Researcher: The target is transcription elongation factor GreAB, or possibly one domain of it: MTDRLKQDVDRLIDTDFQDVAALSAQLQTQFGPRQSQEAMVVRVGQGGALAGAALQRIELRSTQDAPSHATLVLDFSAPGPALEDVPWPDALLYPPRPDAAGSSAYWSLQRGQVTVILGLTKDQANLSFITISKQ

The starting design is a 93-residue minibinder: HLLASYISREELFKIVFRLFYRLAQKNAPPDEIANVPVSRIAKAVRKFLDENYDELYSLIRSSKSFKEFEDKIKELLKDAVFDFLDYIREEQR

Backbone model:
């Protein structure tokens, strides 16, 4: 699981988020049409998986005037993949914020202009979500 | 000024929305922004536009380029972005 997670996420980091066909293949999803929500453009994926785990939400989001600066939002169906050790040695762990109810710990990874967030479940045993933001 | 004749309110909204969103992403954990409805972000941007309308158009008139204009808006936006982040966190309680 950890090696597969690293491979799949690293591949997404290297993928141009304007290449919707490549994203669809990697996420095992079919993205719907571009939807304008105010100044955001969103595509919603139907079905999908990452690292062998099912996804319940797949969104590709950008502002209308910056399509190359997109964010991929991936929410796992419960339970998400177990994560005993983060597979990137340079990832940073941030604790839950003590002043926010429902806050969760997360790992943060920076690769050039790409930021990856791996959100944890409350017991920190599983992944809850991943976001990948390209600048 | 030339910039004022080319920037409609709709175009200004899109520019300010982009800058607001990027500042929010940089200054909050991404899970906080990814889970906020886009309409909530738009509401905050409209509030900022309404509250700063005269100053924004003054910046348009005084700026020599879109880059200068955007840099000045980013400074004006900072307090509004942090207020927004505080607001969404309290609302999620």
């Amino acid at each position: 699981m950890t090696d597969r997670l690293k491979q799949d996420v690293d591949r997404l980091i290297d993928t141009d988020f304007q290449d919707v066909a490549a994203l669809s293949a990697q996420l095992q999803t079919q993205f719907g049409p571009r939807q304008s929500q105010e100044a955001m453009v969103v595509r919603v994926g139907q079905g999908g998986a990452l690292a062998g785990a099912a996804l319940q939400r797949i969104e590709l989001r950008s502002t209308q005037d910056a399509p190359s600066h997109a964010t991929l939002v991936l929410d796992f169906s419960a339970p998400g993949p177990a994560l005993e050790d983060v597979p990137w040695p340079d990832a940073l762990l941030y604790p839950p914020r003590p002043d926010a109810a429902g806050s969760s710990a997360y790992w943060s990874l920076q690769r050039g202009q790409v930021t990856v967030i791996l959100g944890l479940t409350k017991d920190q045993a599983n992944l809850s979500f991943i976001t990948i933001s390209k600048q | 000024h030339l910039l004022a004749s080319y920037i409609s309110r709709e175009e200004l909204f899109k520019i300010v929305f982009r800058l607001f969103y990027r500042l929010a992403q940089k200054n909050a954990p991404p899970d906080e922004i990814a889970n906020v409805p886009v309409s909530r972000i738009a509401k905050a941007v409209r509030k900022f536009l309404d509250e700063n309308y005269d100053e924004l158009y003054s910046l348009i008139r005084s700026s020599k380029s879109f880059k200068e204009f955007e840099d000045k808006i980013k400074e004006l936006l900072k307090d509004a972005v942090f207020d927004f982040l505080d607001y969404i966190r309290e609302e999620q309680r």

Where does it sit?

Modeller: Its first three helices lie against the target's strands and neighbouring loops, meeting hydrophobic residues such as Met40, Val73 and Phe129 and charged ones such as Glu38, Arg61 and Asp65. Its fourth helix ends near target Arg97. All structures and binding effects here are computed, not measured.

Researcher: Take A34I with R89E. Binder Ala34 touches target Val73 and makes backbone hydrogen bonds to Arg57 and Arg61. Binder Arg89 pairs with target Asp99 but lies near the like charge of Arg97. Does the mutant bind better?

Modeller: Yes, predicted binding goes up, and this becomes the best design so far. Ile34 adds contacts with target Phe129 and Thr131, though the binder's hydrogen bonds to Arg57 go. Glu89 forms a salt bridge with target Arg97, but now has Asp99 as a like-charged neighbour. Fuller hydrophobic packing or the charge reversal could be responsible.

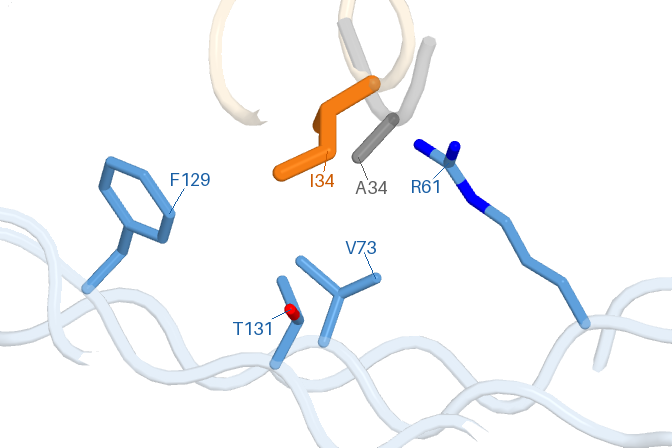
A34I beside target Arg61, Val73, Phe129 and Thr131, with the old side chain gray, the new one orange and target residues blue. Dashes in these pictures mark polar contacts in a single prediction; the discussion ignores those that don't recur across predictions.

Researcher: Binder Phe17 rests against target Ala39, Met40 and Thr63. Is F17I likely to strengthen binding?

Modeller: No, it is predicted to weaken it greatly, and no reliable bound arrangement emerges. Isoleucine is hydrophobic too, but its shorter, branched shape probably cannot cover the surface that the flat ring does.

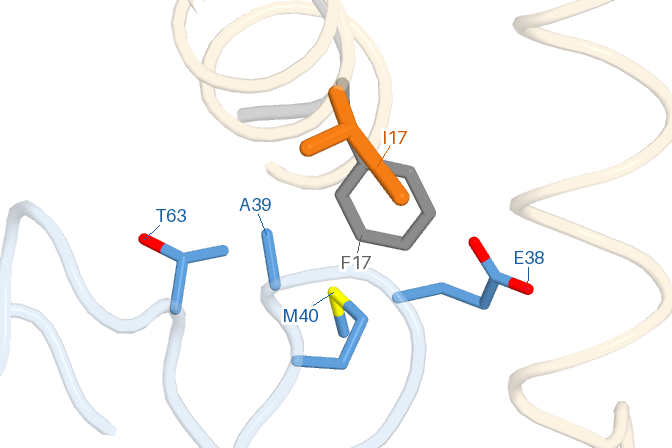
F17I beside target Glu38, Ala39, Met40 and Thr63.

Researcher: In the best design so far, binder Pro29 touches target Arg97, and Pro30 meets target Tyr106, Ile117 and Phe129. Does P29T with P30I make the association less stable?

Modeller: Yes, far less stable in the prediction, which cannot place the binder with confidence. Prolines restrict the backbone, so this pair may shape the turn into the second helix as well as fitting the target. Either loss could be the costly one.

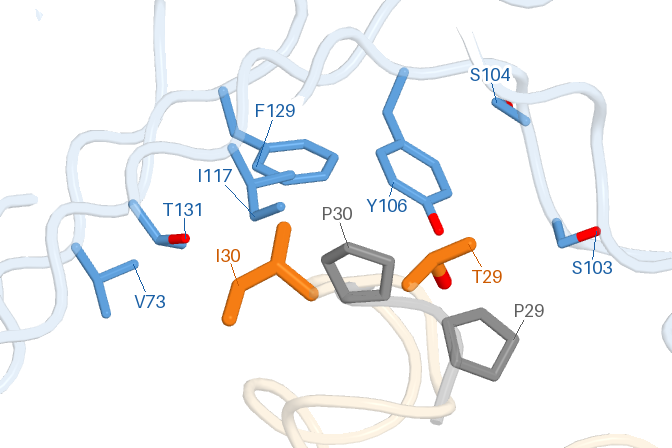
P30I and P29T, with target residues including Tyr106, Ile117 and Phe129.

Researcher: Binder Arg18 touches target Thr63 and forms a salt bridge with Asp65, while binder Arg22 hydrogen-bonds to target His69. Does R18E with R22K make a weaker binder?

Modeller: Yes, a weaker one is predicted, with an uncertain binding position. Glu18 would put a negative charge beside target Asp65, so repulsion is plausible, though Lys22 may contribute.

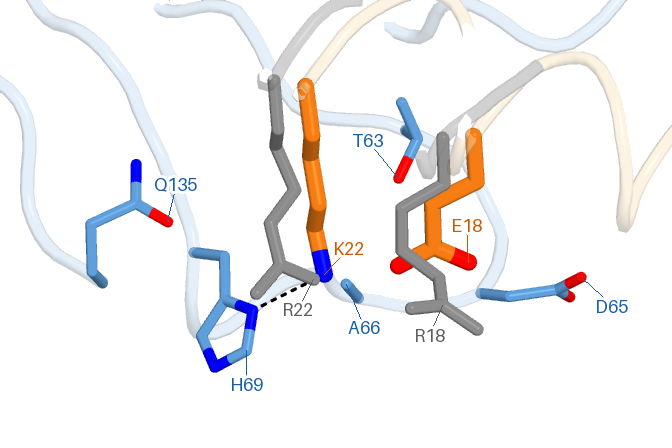
R18E and R22K near target Thr63, Asp65 and His69.

Researcher: Binder Val38 sits against target Gln37, Glu38 and Met40. Is the V38R mutant a weaker or stronger partner?

Modeller: Much weaker, it appears from the prediction, and no convincing complex forms. The target's Glu38 might seem to invite arginine, but this spot probably has room only for something compact.

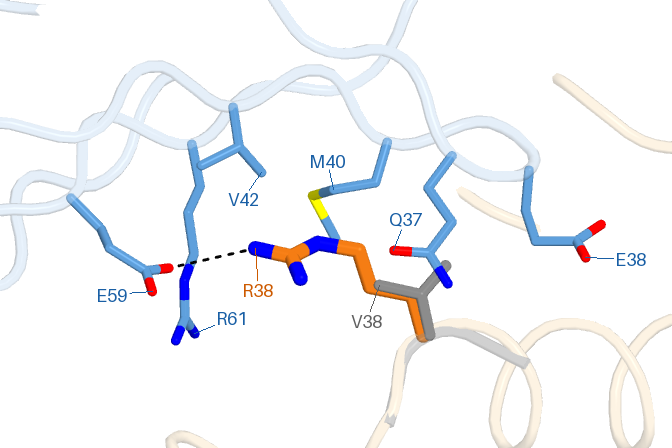
V38R beside target Gln37, Glu38, Met40 and Arg61.

Researcher: Binder Ile15 only grazes target Asp65, and binder Asp31 lies against target Phe129. Does I15A with D31S improve binding?

Modeller: No, predicted binding stays about the same, so neither is kept. Ala15 and Ser31 make much the same contacts, and the hydrogen bonds to target Arg57 return. Aspartate's charge seems to add little here.

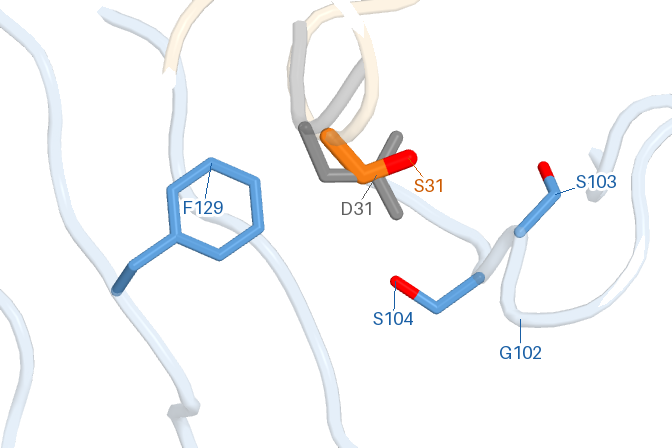
D31S beside target Gly102, Ser103, Ser104 and Phe129.

Researcher: Is D31E, at that same contact with target Phe129, likely to strengthen binding?

Modeller: Yes, the predicted gain is large, making this the best design so far. Glu31 keeps the Phe129 contact, touches target Ser103 and hydrogen-bonds to the backbone of Ser104. Its extra carbon probably reaches a loop that aspartate and serine cannot. Hydrogen bonds to target Arg57 also return, but they did so with Ser31 without a gain.

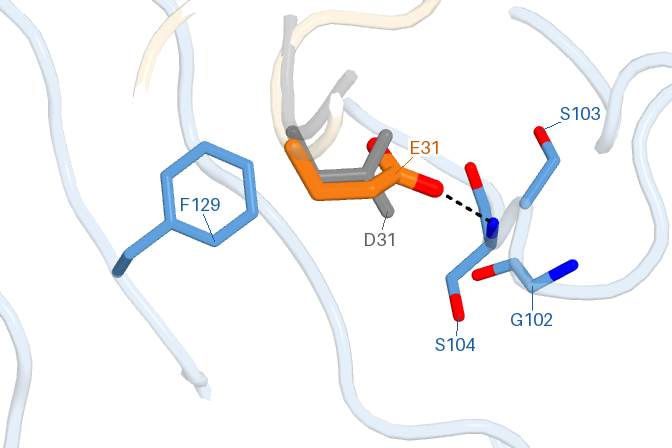
D31E beside target Gly102, Ser103, Ser104 and Phe129.

Researcher: Binder Arg18 still meets target Thr63 and pairs with Asp65. Does R18H destabilize the association?

Modeller: No, computed stability is about the same, and Arg18 stays. His18 gives up the salt bridge but hydrogen-bonds to target Thr63 and touches Ala66 and His69. These contacts may compensate, so a positive charge seems optional.

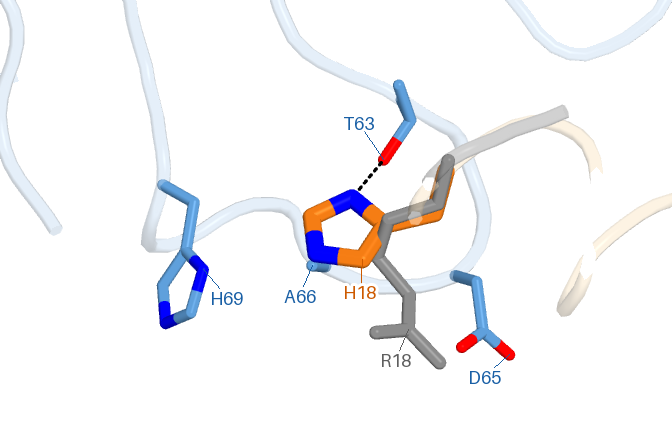
R18H beside target Thr63, Asp65, Ala66 and His69.

Researcher: Binder Ile15 brushes target Asp65, and binder Arg40 has no lasting contact with the target. Does I15V with R40E make a weaker binder?

Modeller: No, a stronger one is predicted, and it becomes the best design so far. Val15 still just brushes Asp65, Glu40 finds no partner, and binder Ile34 loses its hydrogen bond to target Arg57. The contacts do not explain the gain.

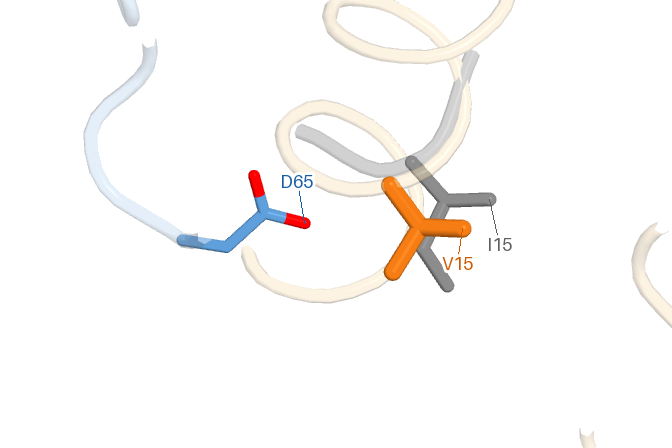
I15V near target Asp65.

Researcher: Binder Arg22 leans on target His69 and hydrogen-bonds to its backbone. Is the R22E mutant a weaker or stronger partner?

Modeller: Apparently neither, by the prediction, so it is not adopted. Glu22 also hydrogen-bonds to target His69 and touches Gln135. The position seems to accept either charge.

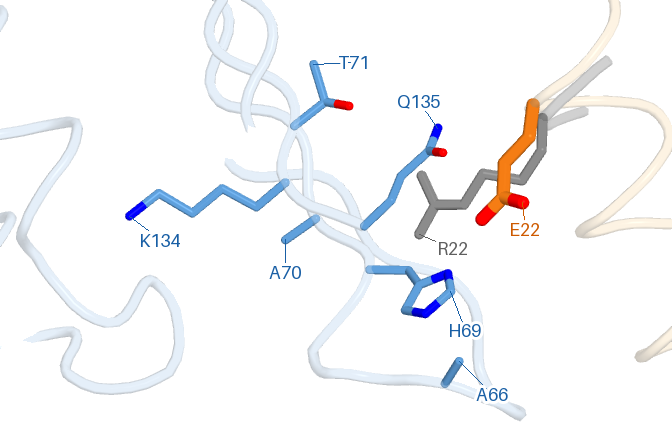
R22E with target residues including His69, Thr71 and Gln135.

Researcher: Now combine R22E with I33V and A42G. Besides binder Arg22's contact with target His69, Ile33 skims target Arg61 and Ala42 rests on target Glu38. Does binding improve?

Modeller: Yes, predicted binding rises, and all three enter the best design so far. Glu22 meets target His69 and Gln135, Val33 makes a backbone hydrogen bond to target Arg61, and Gly42 hardly reaches target Glu38. Binder Lys14 and Phe17 also gain contacts. Since R22E alone is neutral, the smaller side chains may help the helices settle, but their shares cannot be separated.

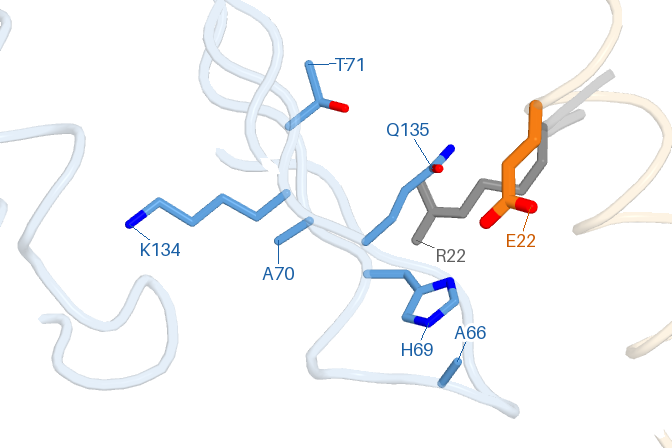
R22E, one of this mutant's changes, near target His69, Thr71 and Gln135.

Researcher: Binder Ser5 makes no regular target contact, while Gln25 hydrogen-bonds to target Thr71 and Ser133. Is S5K with Q25L likely to strengthen binding?

Modeller: No, the prediction is that it weakens it. Lys5 has no partner, and Leu25 scarcely meets target Thr71. Leucine cannot hydrogen-bond to those hydroxyls, which may explain the loss.

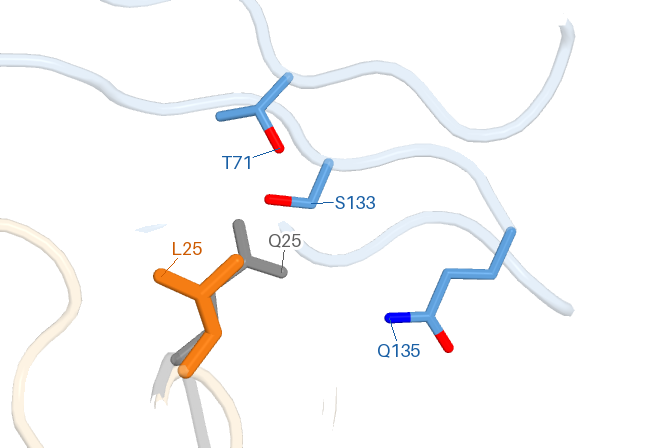
Q25L beside target Thr71, Ser133 and Gln135.

Researcher: Does Q25L alone, replacing that partner of target Thr71 and Ser133, make the association less stable?

Modeller: Yes, the modelled association is less stable, so this change suffices for a loss. Leu25 again makes only a faint contact with Thr71, and binder Asn27 and Val33 lose backbone hydrogen bonds to target Arg97 and Arg61. Glutamine's amide probably helps seat this whole stretch.

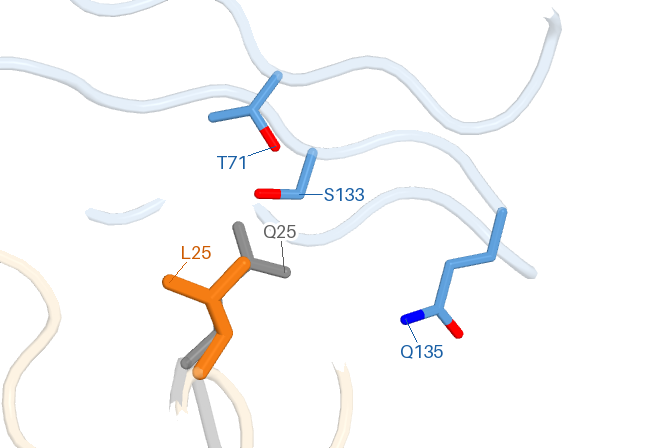
Q25L alone beside target Thr71, Ser133 and Gln135.

Researcher: Neither binder Ile7 nor Arg93 holds a steady contact with the target at this stage. Does I7M with R93Q make a weaker binder?

Modeller: No, predicted binding is essentially unchanged, and neither is kept. Met7 stays clear and Gln93 only grazes target Asp99, so both are probably too peripheral to matter.

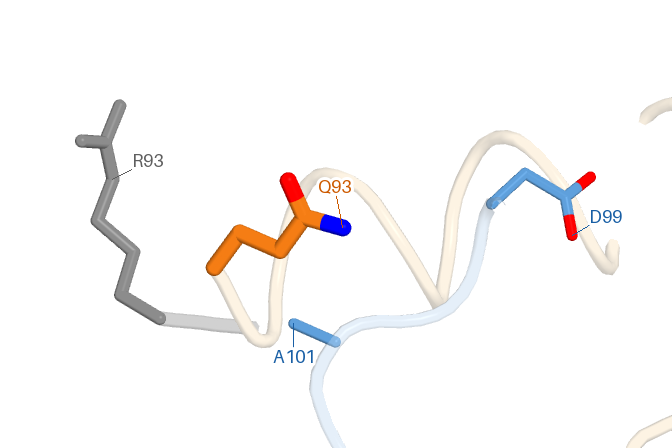
R93Q near target Asp99 and Ala101.

Researcher: Binder His1 and Lys78 also lack consistent target contacts. Is the mutant with H1N and K78L a weaker or stronger partner?

Modeller: Neither, the prediction suggests, so both are left out. Asn1 and Leu78 do not engage the target either, which probably accounts for it.

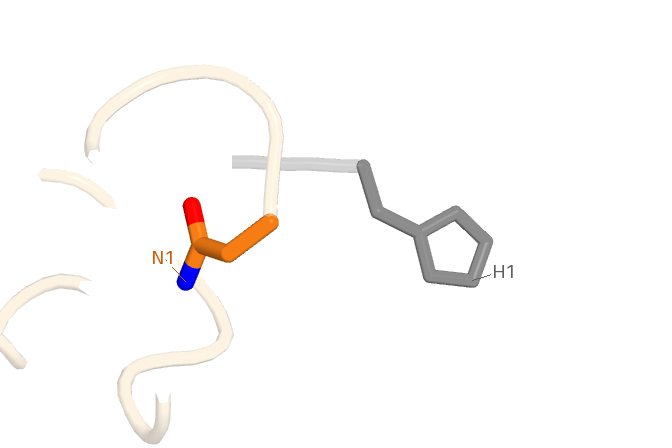
H1N, with no target residue close enough to draw.

Researcher: Binder Tyr21 covers target Met40 and hydrogen-bonds to Arg61. Binder Glu31 meets target Ser103, Phe129 and the Ser104 backbone. Does Y21K with E31D improve binding?

Modeller: No, predicted binding is far worse, with no dependable placement. Asp31 reverses an earlier gain, while Lys21 removes an aromatic ring and would bring positive charge near target Arg61. Both may hurt, but tyrosine's own contribution is not isolated.

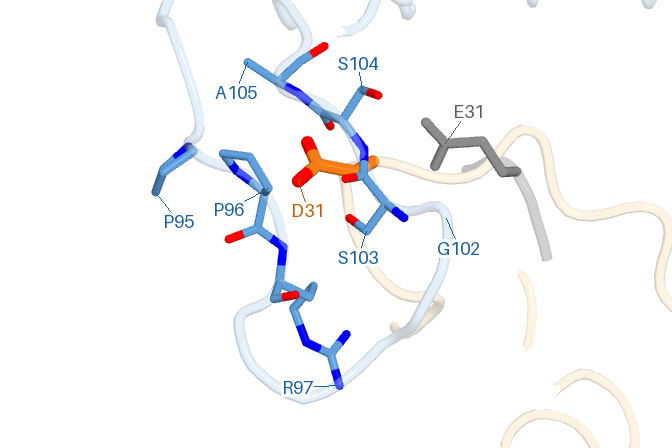
E31D laid onto the earlier design's pose, near target Arg97, Ser103 and Ser104.

Researcher: Binder Gln25 bonds to target Thr71 and Ser133, and Gly42 lightly touches target Glu38. Is Q25D with G42A likely to strengthen binding?

Modeller: No, it is expected to weaken it. Asp25 loses regular contact, probably being too short. Ala42 regains its contact with Glu38, while binder Lys14 and Phe17 lose some of theirs. Either change could contribute.

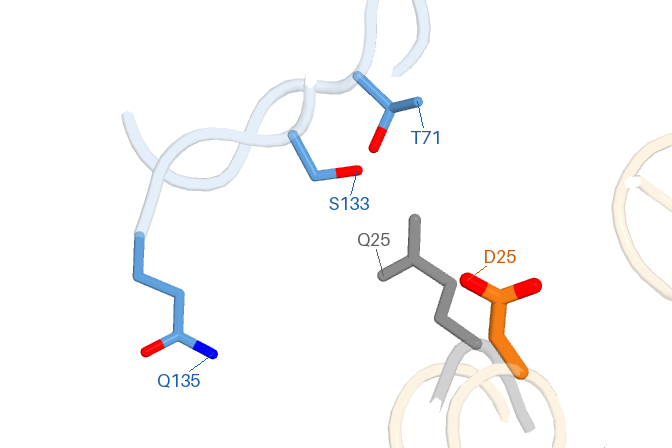
Q25D near target Thr71, Ser133 and Gln135.

Researcher: Consider Q25L with I41L and L59F. Binder Gln25 has those same hydrogen bonds, while Ile41 and Leu59 have no settled target contact. Is the association less stable?

Modeller: Yes, less stable in the model. Leu25 only brushes target Thr71 and Ser133, Leu41 skims target Met40, and Phe59 finds no partner. The added changes do not appear to offset the loss of glutamine.

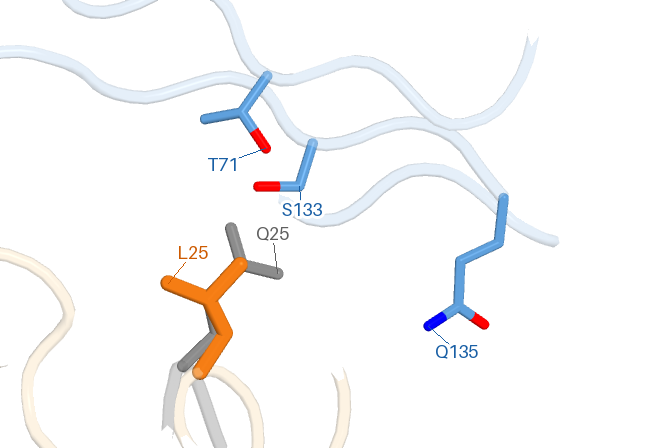
Q25L, one of this mutant's changes, beside target Thr71, Ser133 and Gln135.

Researcher: Binder Lys14 touches target Ala39, Gln64 and Asp65 and hydrogen-bonds to Gln64, while Gln25 bonds to target Thr71 and Ser133. Does K14R with Q25E make a weaker binder?

Modeller: Yes, a much weaker one is predicted. Arg14 retains only a contact with Gln64, without the hydrogen bond, and binder Ile34 loses target Thr131. Glu25 keeps its hydrogen bonds, so those alone do not secure the outcome. A poor fit for arginine, a charge at position 25, or both may be responsible.

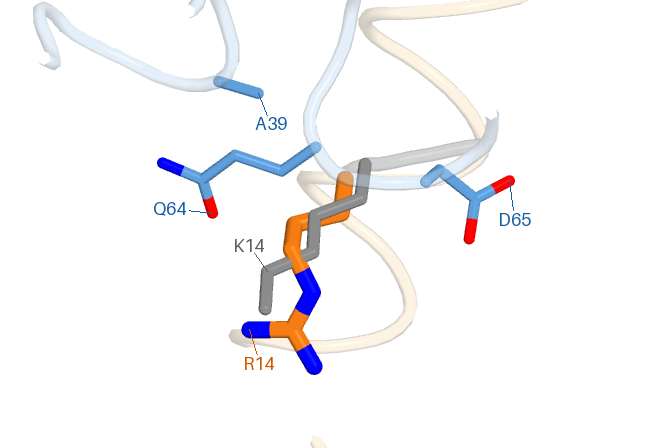
K14R beside target Ala39, Gln64 and Asp65.

Researcher: Which design is best overall?

Modeller: The one carrying I15V, R22E, D31E, I33V, A34I, R40E, A42G and R89E. It has a confidently modelled interface and is predicted to bind far better than the start. Its sequence is: HLLASYISREELFKVVFRLFYELAQKNAPPEEVINVPVSEIGKAVRKFLDENYDELYSLIRSSKSFKEFEDKIKELLKDAVFDFLDYIEEEQR

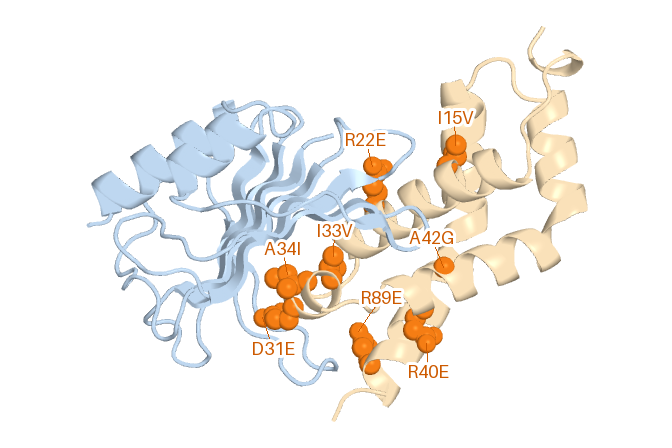
The final complex, target pale blue and binder pale orange, with side chains that differ from the start as orange spheres.

Researcher: What does this target want from a binder?

Modeller: The predictions favor an aromatic ring at binder position 17 and a compact hydrophobic residue at 38, both near target Met40. They favor glutamate at 31, long enough to reach the target's Ser104 backbone, and glutamine at 25, facing target Thr71 and Ser133. Evidence from combined changes also supports Ile34 against target Val73 and Phe129, the prolines at 29 and 30, Tyr21 and Lys14, with less certainty about each.

Binder position 22 tolerates either charge, and 18 accepts arginine or histidine. The predictions argue against isoleucine at 17, arginine at 38, shorter side chains at 31, leucine at 25 and, more tentatively, acids at 25 or at 18, beside target Asp65.